Editing a minibinder against Nosema guanylate kinase

A phenylalanine on a target helix, flanked by leucines and polar loops, marked this site on guanylate kinase from Nosema. The binder was a helical protein of 75 residues. All structures were predicted, and every outcome came from computed assessment of their interfaces, with nothing measured.

Target sequence: MNTNHILISGPSASGKTTLIRNLLKNYKSLSFSVSHTTRPRREGEVDGKDYHFITVDDFLSLIKNGKILEYTIFNGNYYGTSFSELSSKIPKIFDVEYEGVLHFKNNFPYFKFIFIDCDKETIKGRLSNRGDKEKDIEARLKLYDKFQEIKGEFDKIVMNNKSIEEGLKEIVEYLKLD

Starting binder: QTAEEKRAAEIQPKLMPSLKFLYKISDGKTKKALKAVMKELAARPKTRKEMRGLIDRLKDYLNSDQADALYSLLQ

The predicted pose of the binder on its target:
């Protein structure tokens, strides 16, 4: 009977995306909150799955009509969440970056807030294996440190140091999906 | 405490933050209507029927997506 939506956040290379994909694959009692964007669709992306790809004029109309719950502008493109995402009867997973966490906590504190954490050395190793440049690794590790400062805003911390299966098990137990 | 009273008690703390958010992003008559509903909601524990009545008073001020978000909390 709990219909609370779920916010999932965590630093780059924490395994967050993989955990979300596995949750959605294995548990049809969950759905994904699909954001709107004005950036062009990329090869391999699917409208209505990765994003709702819309024009700038359409996005501005949604804002004007009070249909956008939050938005940001990145590289000249709008990204936002619509109010219609809140009324789903199935709990939705909101994949939220660092900048959005406090916005949701302040305005929708009844969401279940899950932090996908990992020790810093594991993050560093994953970023290095990805082939990221040293400057980019340093920038992502600074964002990692910022995430540690807001860890207290989350209801559940999942340590994803070992395997995806262990991280998934912690989330499944916390959400009581089985 | 009845099952209905327990359910209403679970819902009421979710409704106030949503009303506060709508209040912050609204203006004019909508903001005034939200303030009045928020004051009534804060005054005492409410049944789900009473909370639905409060949302019904907002229906003419909110768009359908906003209203549906509030109604969905009463499930």
């Amino acid at each position: 009977m709990n219909t609370n939506h779920i916010l999932i956040s965590g630093p780059s290379a924490s395994g967050k995306t993989t955990l979300i994909r596995n949750l959605l694959k294995n548990y049809k009692s969950l759905s994904f909150s699909v954001s709107h964007t004005t950036r062009p669709r990329r090869e391999g992306e699917v409208d209505g799955k990765d994003y709702h790809f819309i024009t700038v004029d359409d996005f501005l109309s949604l804002i004007k009509n009070g249909k956008i719950l939050e938005y940001t502008i990145f590289n000249g493109n709008y990204y936002g969440t619509s109010f219609s995402e809140l009324s789903s009867k199935i709990p939705k997973i909101f994949d939220v970056e660092y900048e959005g966490v406090l916005h949701f906590k302040n305005n929708f504190p009844y969401f279940k807030f899950i932090f996908i954490d990992c020790d810093k050395e594991t993050i560093k190793g994953r970023l290095s294996n990805r082939g990221d440049k040293e400057k980019d690794i340093e920038a992502r590790l600074k964002l990692y440190d910022k995430f540690q400062e807001i860890k207290g805003e989350f209801d559940k911390i999942v340590m994803n140091n070992k395997s995806i299966e262990e991280g998934l098990k912690e989330i499944v137990e916390y959400l009581k999906l089985d | 405490q009845t099952a209905e009273e327990k359910r209403a008690a679970e819902i009421q703390p979710k409704l106030m933050p949503s009303l506060k958010f709508l209040y912050k992003i609204s203006d004019g008559k909508t903001k005034k209507a939200l303030k009045a509903v928020m004051k009534e909601l804060a005054a005492r524990p409410k049944t789900r029927k009473e909370m639905r009545g409060l949302i019904d008073r907002l229906k003419d001020y909110l768009n359908s997506d906003q209203a549906d978000a509030l109604y969905s909390l009463l499930q």

In the starting model, binder Phe21, Leu22 and Ile25 on helix 1 gathered around that ring, target Phe83. Binder Asn63, in a loop, and Asp65 and Gln66, on helix 4, made polar contacts with the target's Asn65–Lys67 loop. Each step edited the best design so far and was compared with it.

Step 1 combined p.Lys24Glu, p.Asn63Leu and p.Asp68Glu, and gave a far poorer predicted binder. No reliable complex emerged. Binder Lys24 had hydrogen-bonded to target Asn107, and Asn63 to the backbone of target Asn65 and Gly66, which a leucine side chain cannot do. Asp68, on helix 4, had only grazed target Ser87. Lost hydrogen bonds were a plausible cause, but no edit could be singled out.

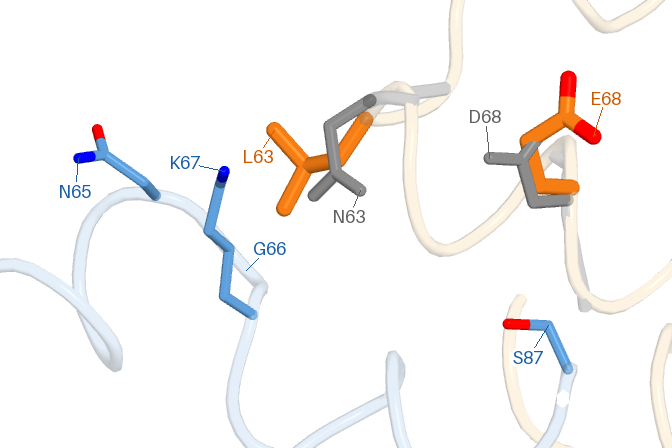
Edits p.Asn63Leu and p.Asp68Glu are overlaid on the earlier pose near target Asn65, Gly66, Lys67 and Ser87, with old side chains gray, new ones orange and target residues blue. The close-ups each come from a single predicted structure, whose polar contacts are dashed; a bond that most other predictions lack is treated as absent in the text.

Step 2, p.Lys24Ala with p.Asp68Asn, underperformed badly in silico. The binder could not be placed with confidence. Alanine removed the group that bonded to target Asn107, while asparagine removed a charge near target Ser87. The same two positions had changed in step 1, so their roles stayed entangled.

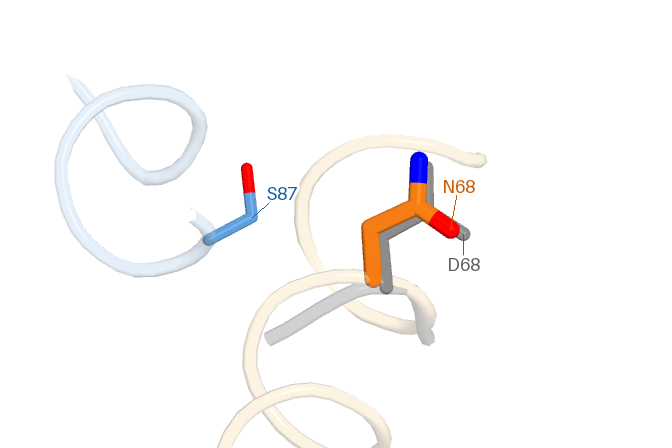
Edit p.Asp68Asn is shown beside target Ser87.

In step 3, p.Ser72Phe brought a predicted loss. On helix 4, the serine had rested against target Ser87, and the ring reached both Ser87 and Ser88. This polar loop probably offered little reward for a large hydrophobic group.

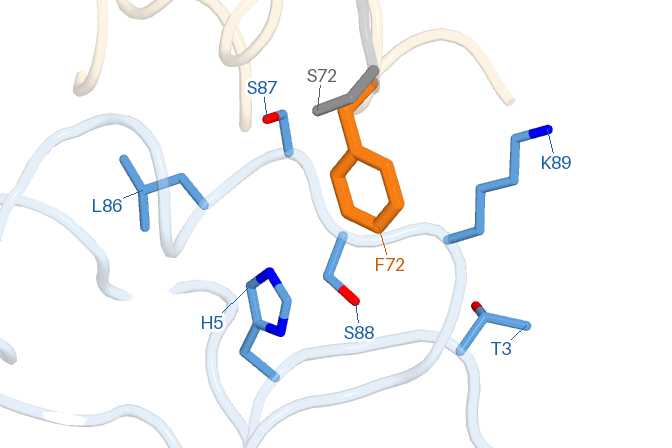
Edit p.Ser72Phe is shown with target Leu86, Ser87, Ser88 and Lys89.

Step 4 introduced p.Pro17Phe, p.Asn63Trp and p.Leu73Phe, leaving the modelled interaction about as strong as before. Binder Phe17, on helix 1, added target Tyr110 to proline's contact with Pro109. Trp63 kept the backbone bond to target Asn65 and lay against Lys67, but lost the bond to Gly66. Phe73 only brushed Tyr110, which leucine had pressed against, and binder Ser18 lost its bond to that tyrosine. Gains and losses may have cancelled, and the starting design stayed.

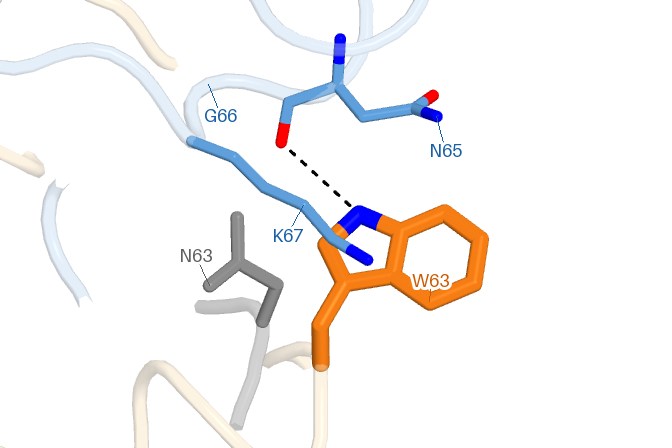
Edit p.Asn63Trp is shown with target Asn65, Gly66 and Lys67.

With p.Ser18Met and p.Phe21Leu in step 5, the modelled interaction got stronger. Binder residue 18 traded its hydrogen bond to target Tyr110 for hydrophobic contact with Leu86 and Phe108. Leu21 kept target Phe83 and Asn107 but gave up Leu69 and His103. A flexible methionine beside a smaller neighbour plausibly fitted this nonpolar patch better. Both edits were carried forward.

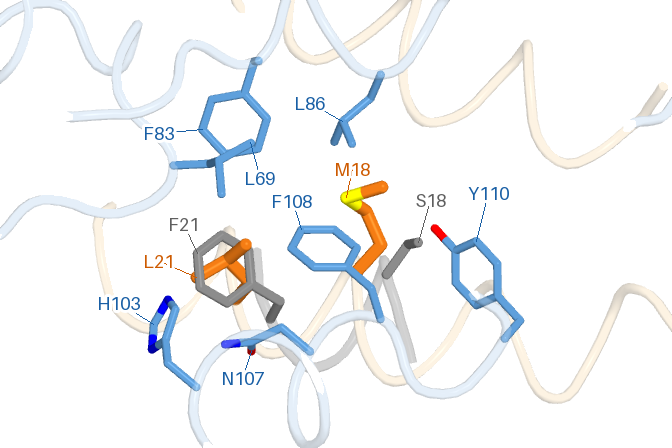
Edits p.Phe21Leu and p.Ser18Met are shown among target Leu69, Phe83, Leu86, Asn107, Phe108 and Tyr110.

Step 6 paired p.Ala69Met with p.Ser72Gln, for a large predicted loss. The model settled on no dependable arrangement. Binder Ala69 and Ser72 had sat against target Leu86 and Ser87, so longer side chains may have crowded helix 4 away from the target.

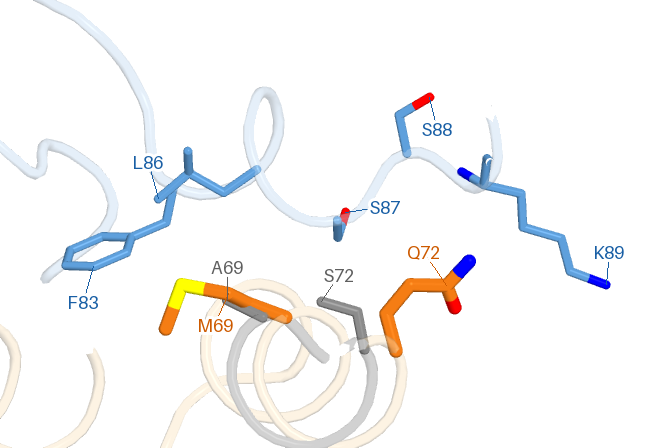
Edits p.Ser72Gln and p.Ala69Met are shown near target Phe83, Leu86 and Ser87.

The reversion p.Leu21Phe, in step 7, made a poorer predicted binder. The ring regained target Leu69 alongside Phe83 and Asn107, and binder Lys24 bonded to Asn107, while binder Asn63 lost touch with target Lys67. Broader contact at position 21 was therefore no advantage. With Met18 present, leucine was preferred, though the effect of Met18 alone remained unknown.

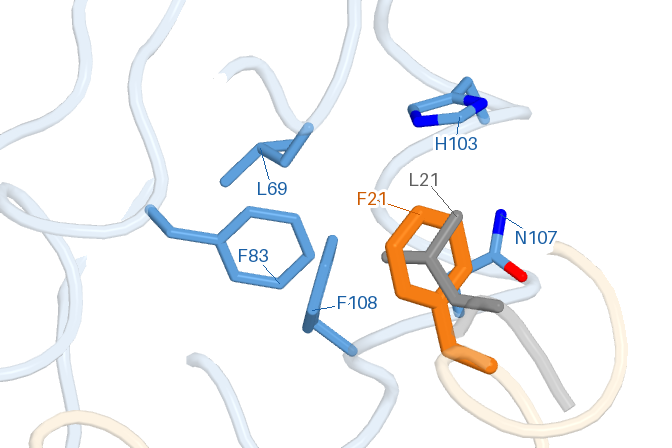
Edit p.Leu21Phe is shown with target Leu69, Phe83, His103, Asn107 and Phe108.

Step 8 made the single edit p.Pro17His, which outperformed the best design so far in silico. Histidine kept target Pro109 and added Tyr110, although binder Leu73 lost that tyrosine. A polar ring may have suited this loop, and replacing proline also restored a backbone NH to helix 1. Phe17 had reached the same residues without a net gain, but alongside other edits. His17 was kept.

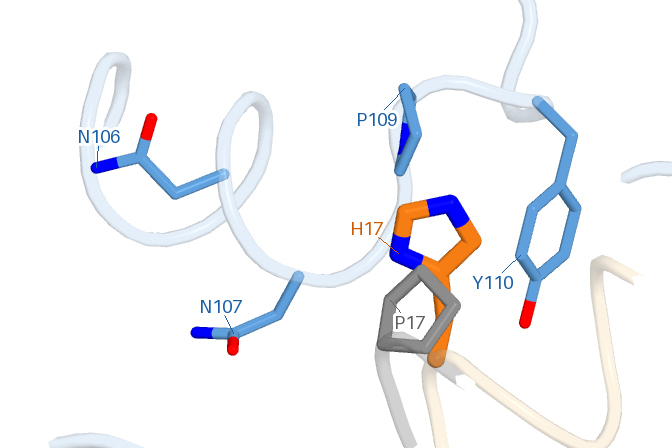
Edit p.Pro17His is shown with target Asn106, Asn107, Pro109 and Tyr110.

Together, p.Met18Val, p.Leu21Ile and p.Ala69Lys in step 9 were expected to hurt severely. No trustworthy pose was found. Binder Met18 had reached target Leu86 and Phe108, and Leu21 now lay against Phe83 and Phe108. Their beta-branched replacements may have fitted poorly, or the long, charged lysine may have been unwelcome beside Leu86.

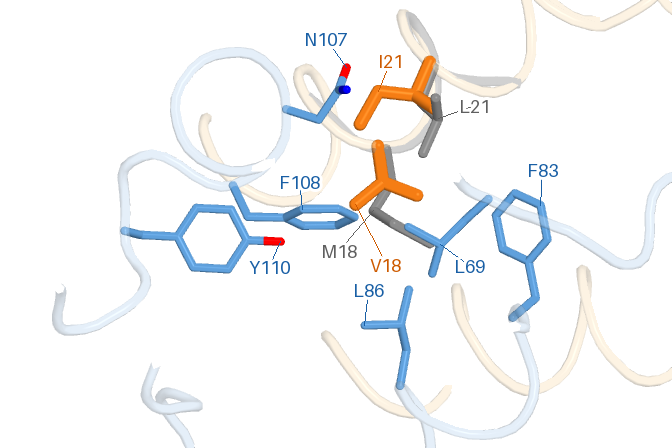
Edits p.Leu21Ile and p.Met18Val are laid onto the earlier pose near target Phe83, Leu86 and Phe108.

Step 10, p.Leu22Val, made little predicted difference. Valine still met target Phe83, while binder Ile25 gained target Gly66 and binder Asn63 lost contact with Lys67. A somewhat smaller hydrophobic side chain apparently sufficed, but Leu22 stayed.

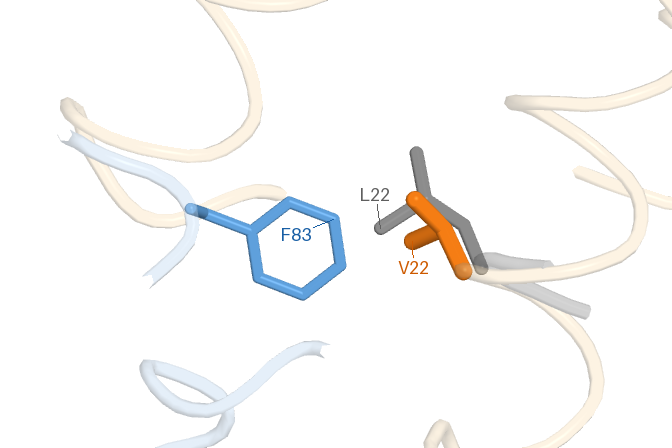
Edit p.Leu22Val is shown against target Phe83.

After p.His17Ile, p.Leu21Phe and p.Ala69Trp in step 11, the modelled interaction became much weaker. The binder's placement was uncertain. The edits removed the ring beside target Pro109 and Tyr110, restored the less favored phenylalanine beside Phe83, and put great bulk where alanine had met Leu86. Any of these could have contributed.

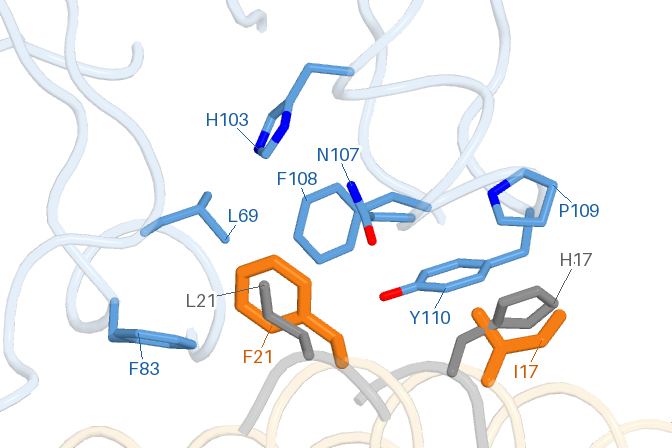
Edits p.Leu21Phe and p.His17Ile are shown with target Phe83, Phe108, Pro109 and Tyr110.

Step 12 joined p.Leu22Glu to p.Asp65Ser and produced a much poorer predicted binder. It yielded no credible complex. Glutamate put a charge where leucine had covered target Phe83. Serine could not keep the salt bridge to target Lys67 made by binder Asp65, which had also touched Ser84. Either change might have been costly.

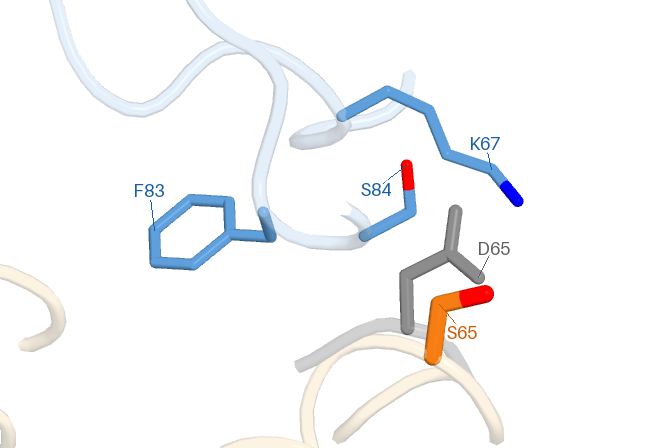
Edit p.Asp65Ser is overlaid on the earlier pose beside target Lys67, Phe83 and Ser84.

For step 13, p.Leu21Met, p.Asn63Tyr and p.Asp65Lys gave a steep predicted loss. New contacts could not be read reliably. Binder Lys65 would have faced target Lys67 with a like charge, making repulsion a reasonable suspect. However, tyrosine also replaced the amide bonded to the target's Asn65 and Gly66 backbone, and methionine altered the fit against Phe83 and Phe108.

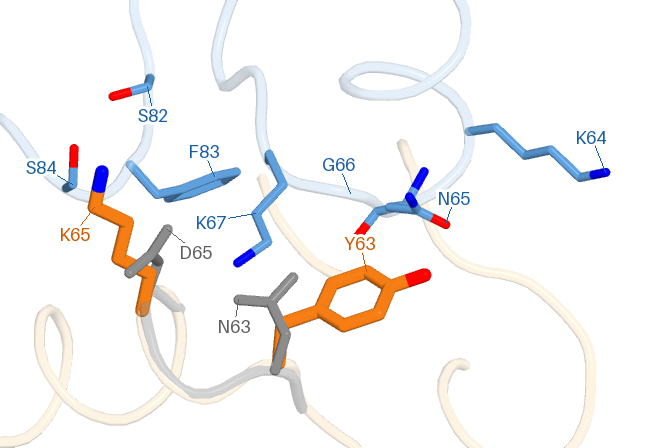
Edits p.Asp65Lys and p.Asn63Tyr are laid onto the earlier pose near target Asn65, Gly66, Lys67 and Ser84.

Step 14 tested p.Leu21His, which underperformed in silico. Histidine kept target Phe83 and Phe108, reached Asn107 and Leu69, and hydrogen-bonded to the Leu69 backbone. Binder Asp65 meanwhile lost target Ser84. As in step 7, a ring touched more yet fared worse, suggesting that leucine's aliphatic shape fitted this spot better.

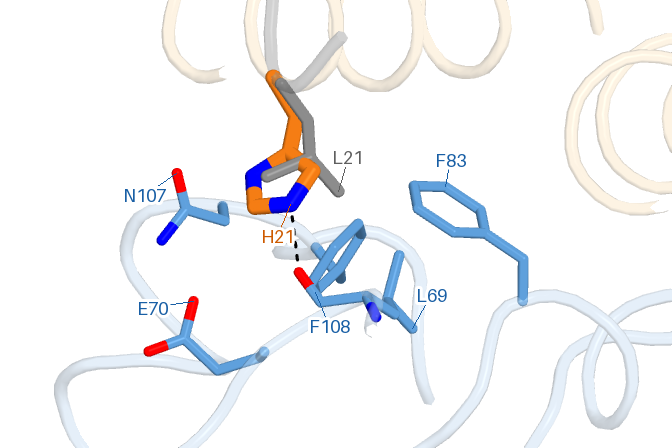
Edit p.Leu21His is shown with target Leu69, Glu70, Phe83, Asn107 and Phe108.

In step 15, p.Leu22Ala and p.Gln75Glu were expected to hurt greatly. The prediction left the docking unresolved. Alanine may have been too short to cover target Phe83 as leucine and valine had. Yet the binder's C-terminal Gln75, only faintly in contact with target Lys89, had changed too, so the cause stayed open.

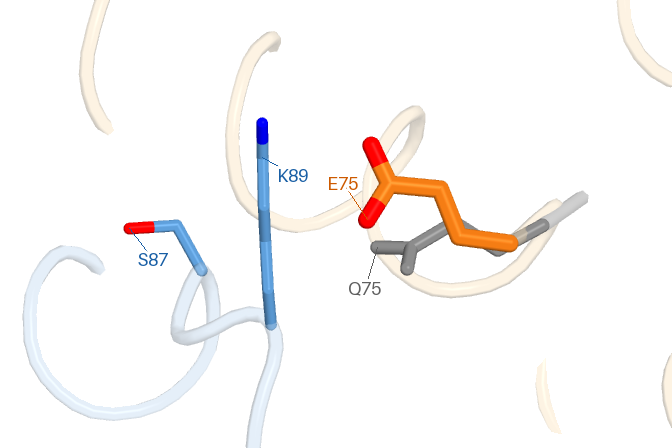
Edit p.Gln75Glu is shown near target Ser87 and Lys89.

Step 16 combined p.Lys14Arg, p.Leu41Asn and p.Asp60Pro, for a predicted gain. On helix 1, Arg14 stayed against target Tyr110 but lacked lysine's hydrogen bond to Asn4. Binder positions 41 and 60, on helices 2 and 3, had no lasting target contact before or after. The contacts did not explain the gain, and no edit could claim it alone. All three were carried forward.

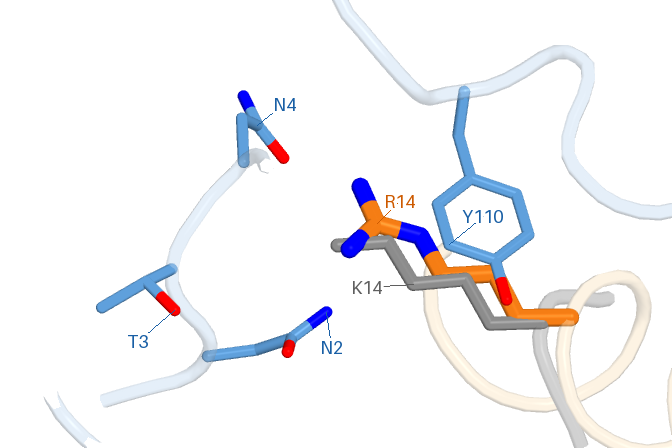
Edit p.Lys14Arg is shown with target Asn2, Thr3, Asn4 and Tyr110.

With p.Arg14Thr in step 17, the modelled interaction weakened sharply. Threonine still touched target Tyr110, but binder Arg7 lost target Asn2, Asn63 lost Lys67, and Leu21 shifted from Phe83 to Leu69. A long, positive side chain, whether lysine or arginine, may have helped hold the binder in position.

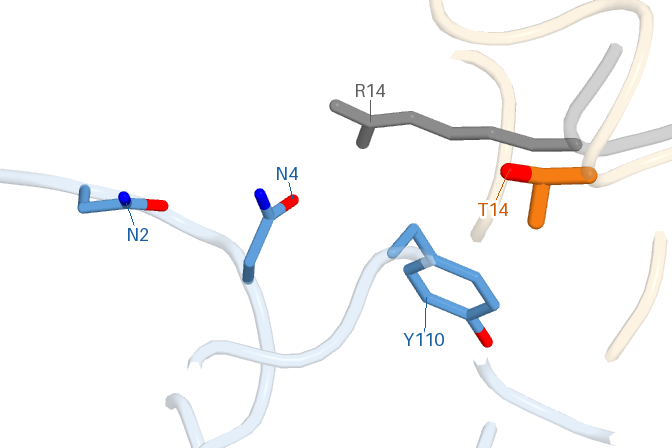
Edit p.Arg14Thr is shown with target Asn2, Asn4 and Tyr110.

The best design overall came from step 16 and carried p.Lys14Arg, p.Pro17His, p.Ser18Met, p.Phe21Leu, p.Leu41Asn and p.Asp60Pro. It was a far better predicted binder than the start, with a confidently modelled interface.

Final binder: QTAEEKRAAEIQPRLMHMLKLLYKISDGKTKKALKAVMKENAARPKTRKEMRGLIDRLKPYLNSDQADALYSLLQ

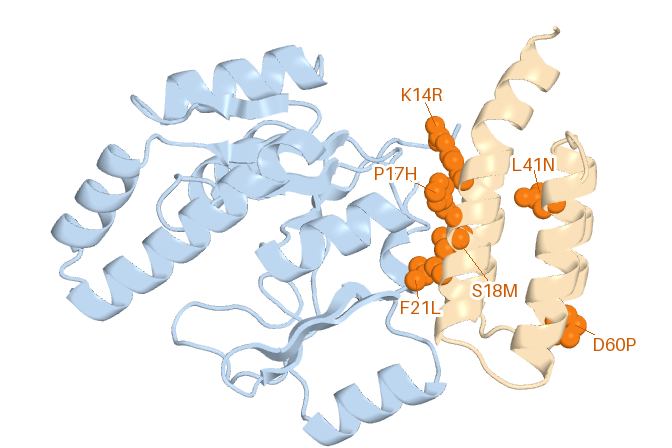
The whole final complex is shown with the target pale blue, the binder pale orange and side chains differing from the start as orange spheres.

Overall, the predictions favored aliphatic cover for target Phe83, supplied by binder Met18, Leu21, Leu22 and Ile25, with Met18 also reaching Leu86 and Phe108. Leucine beat phenylalanine and histidine at 21, and valine was tolerated at 22. They also favored a long, basic residue at 14 against target Tyr110, and histidine over proline at 17, which in the final model met target Asn107 and Pro109.

On the polar side, the favored design kept binder Asn63 and Gln66 bonded to the target's loop backbone and Asp65 paired with target Lys67. Small Ala69 and Ser72 faced target Leu86 and Ser87. The clearest things to avoid were rings at 21, phenylalanine at 72 and threonine at 14. The predictions also disfavored designs that enlarged 69, put alanine or glutamate at 22, removed the acid at 65, or changed Lys24 and Asp68, although those edits were only tested in combination.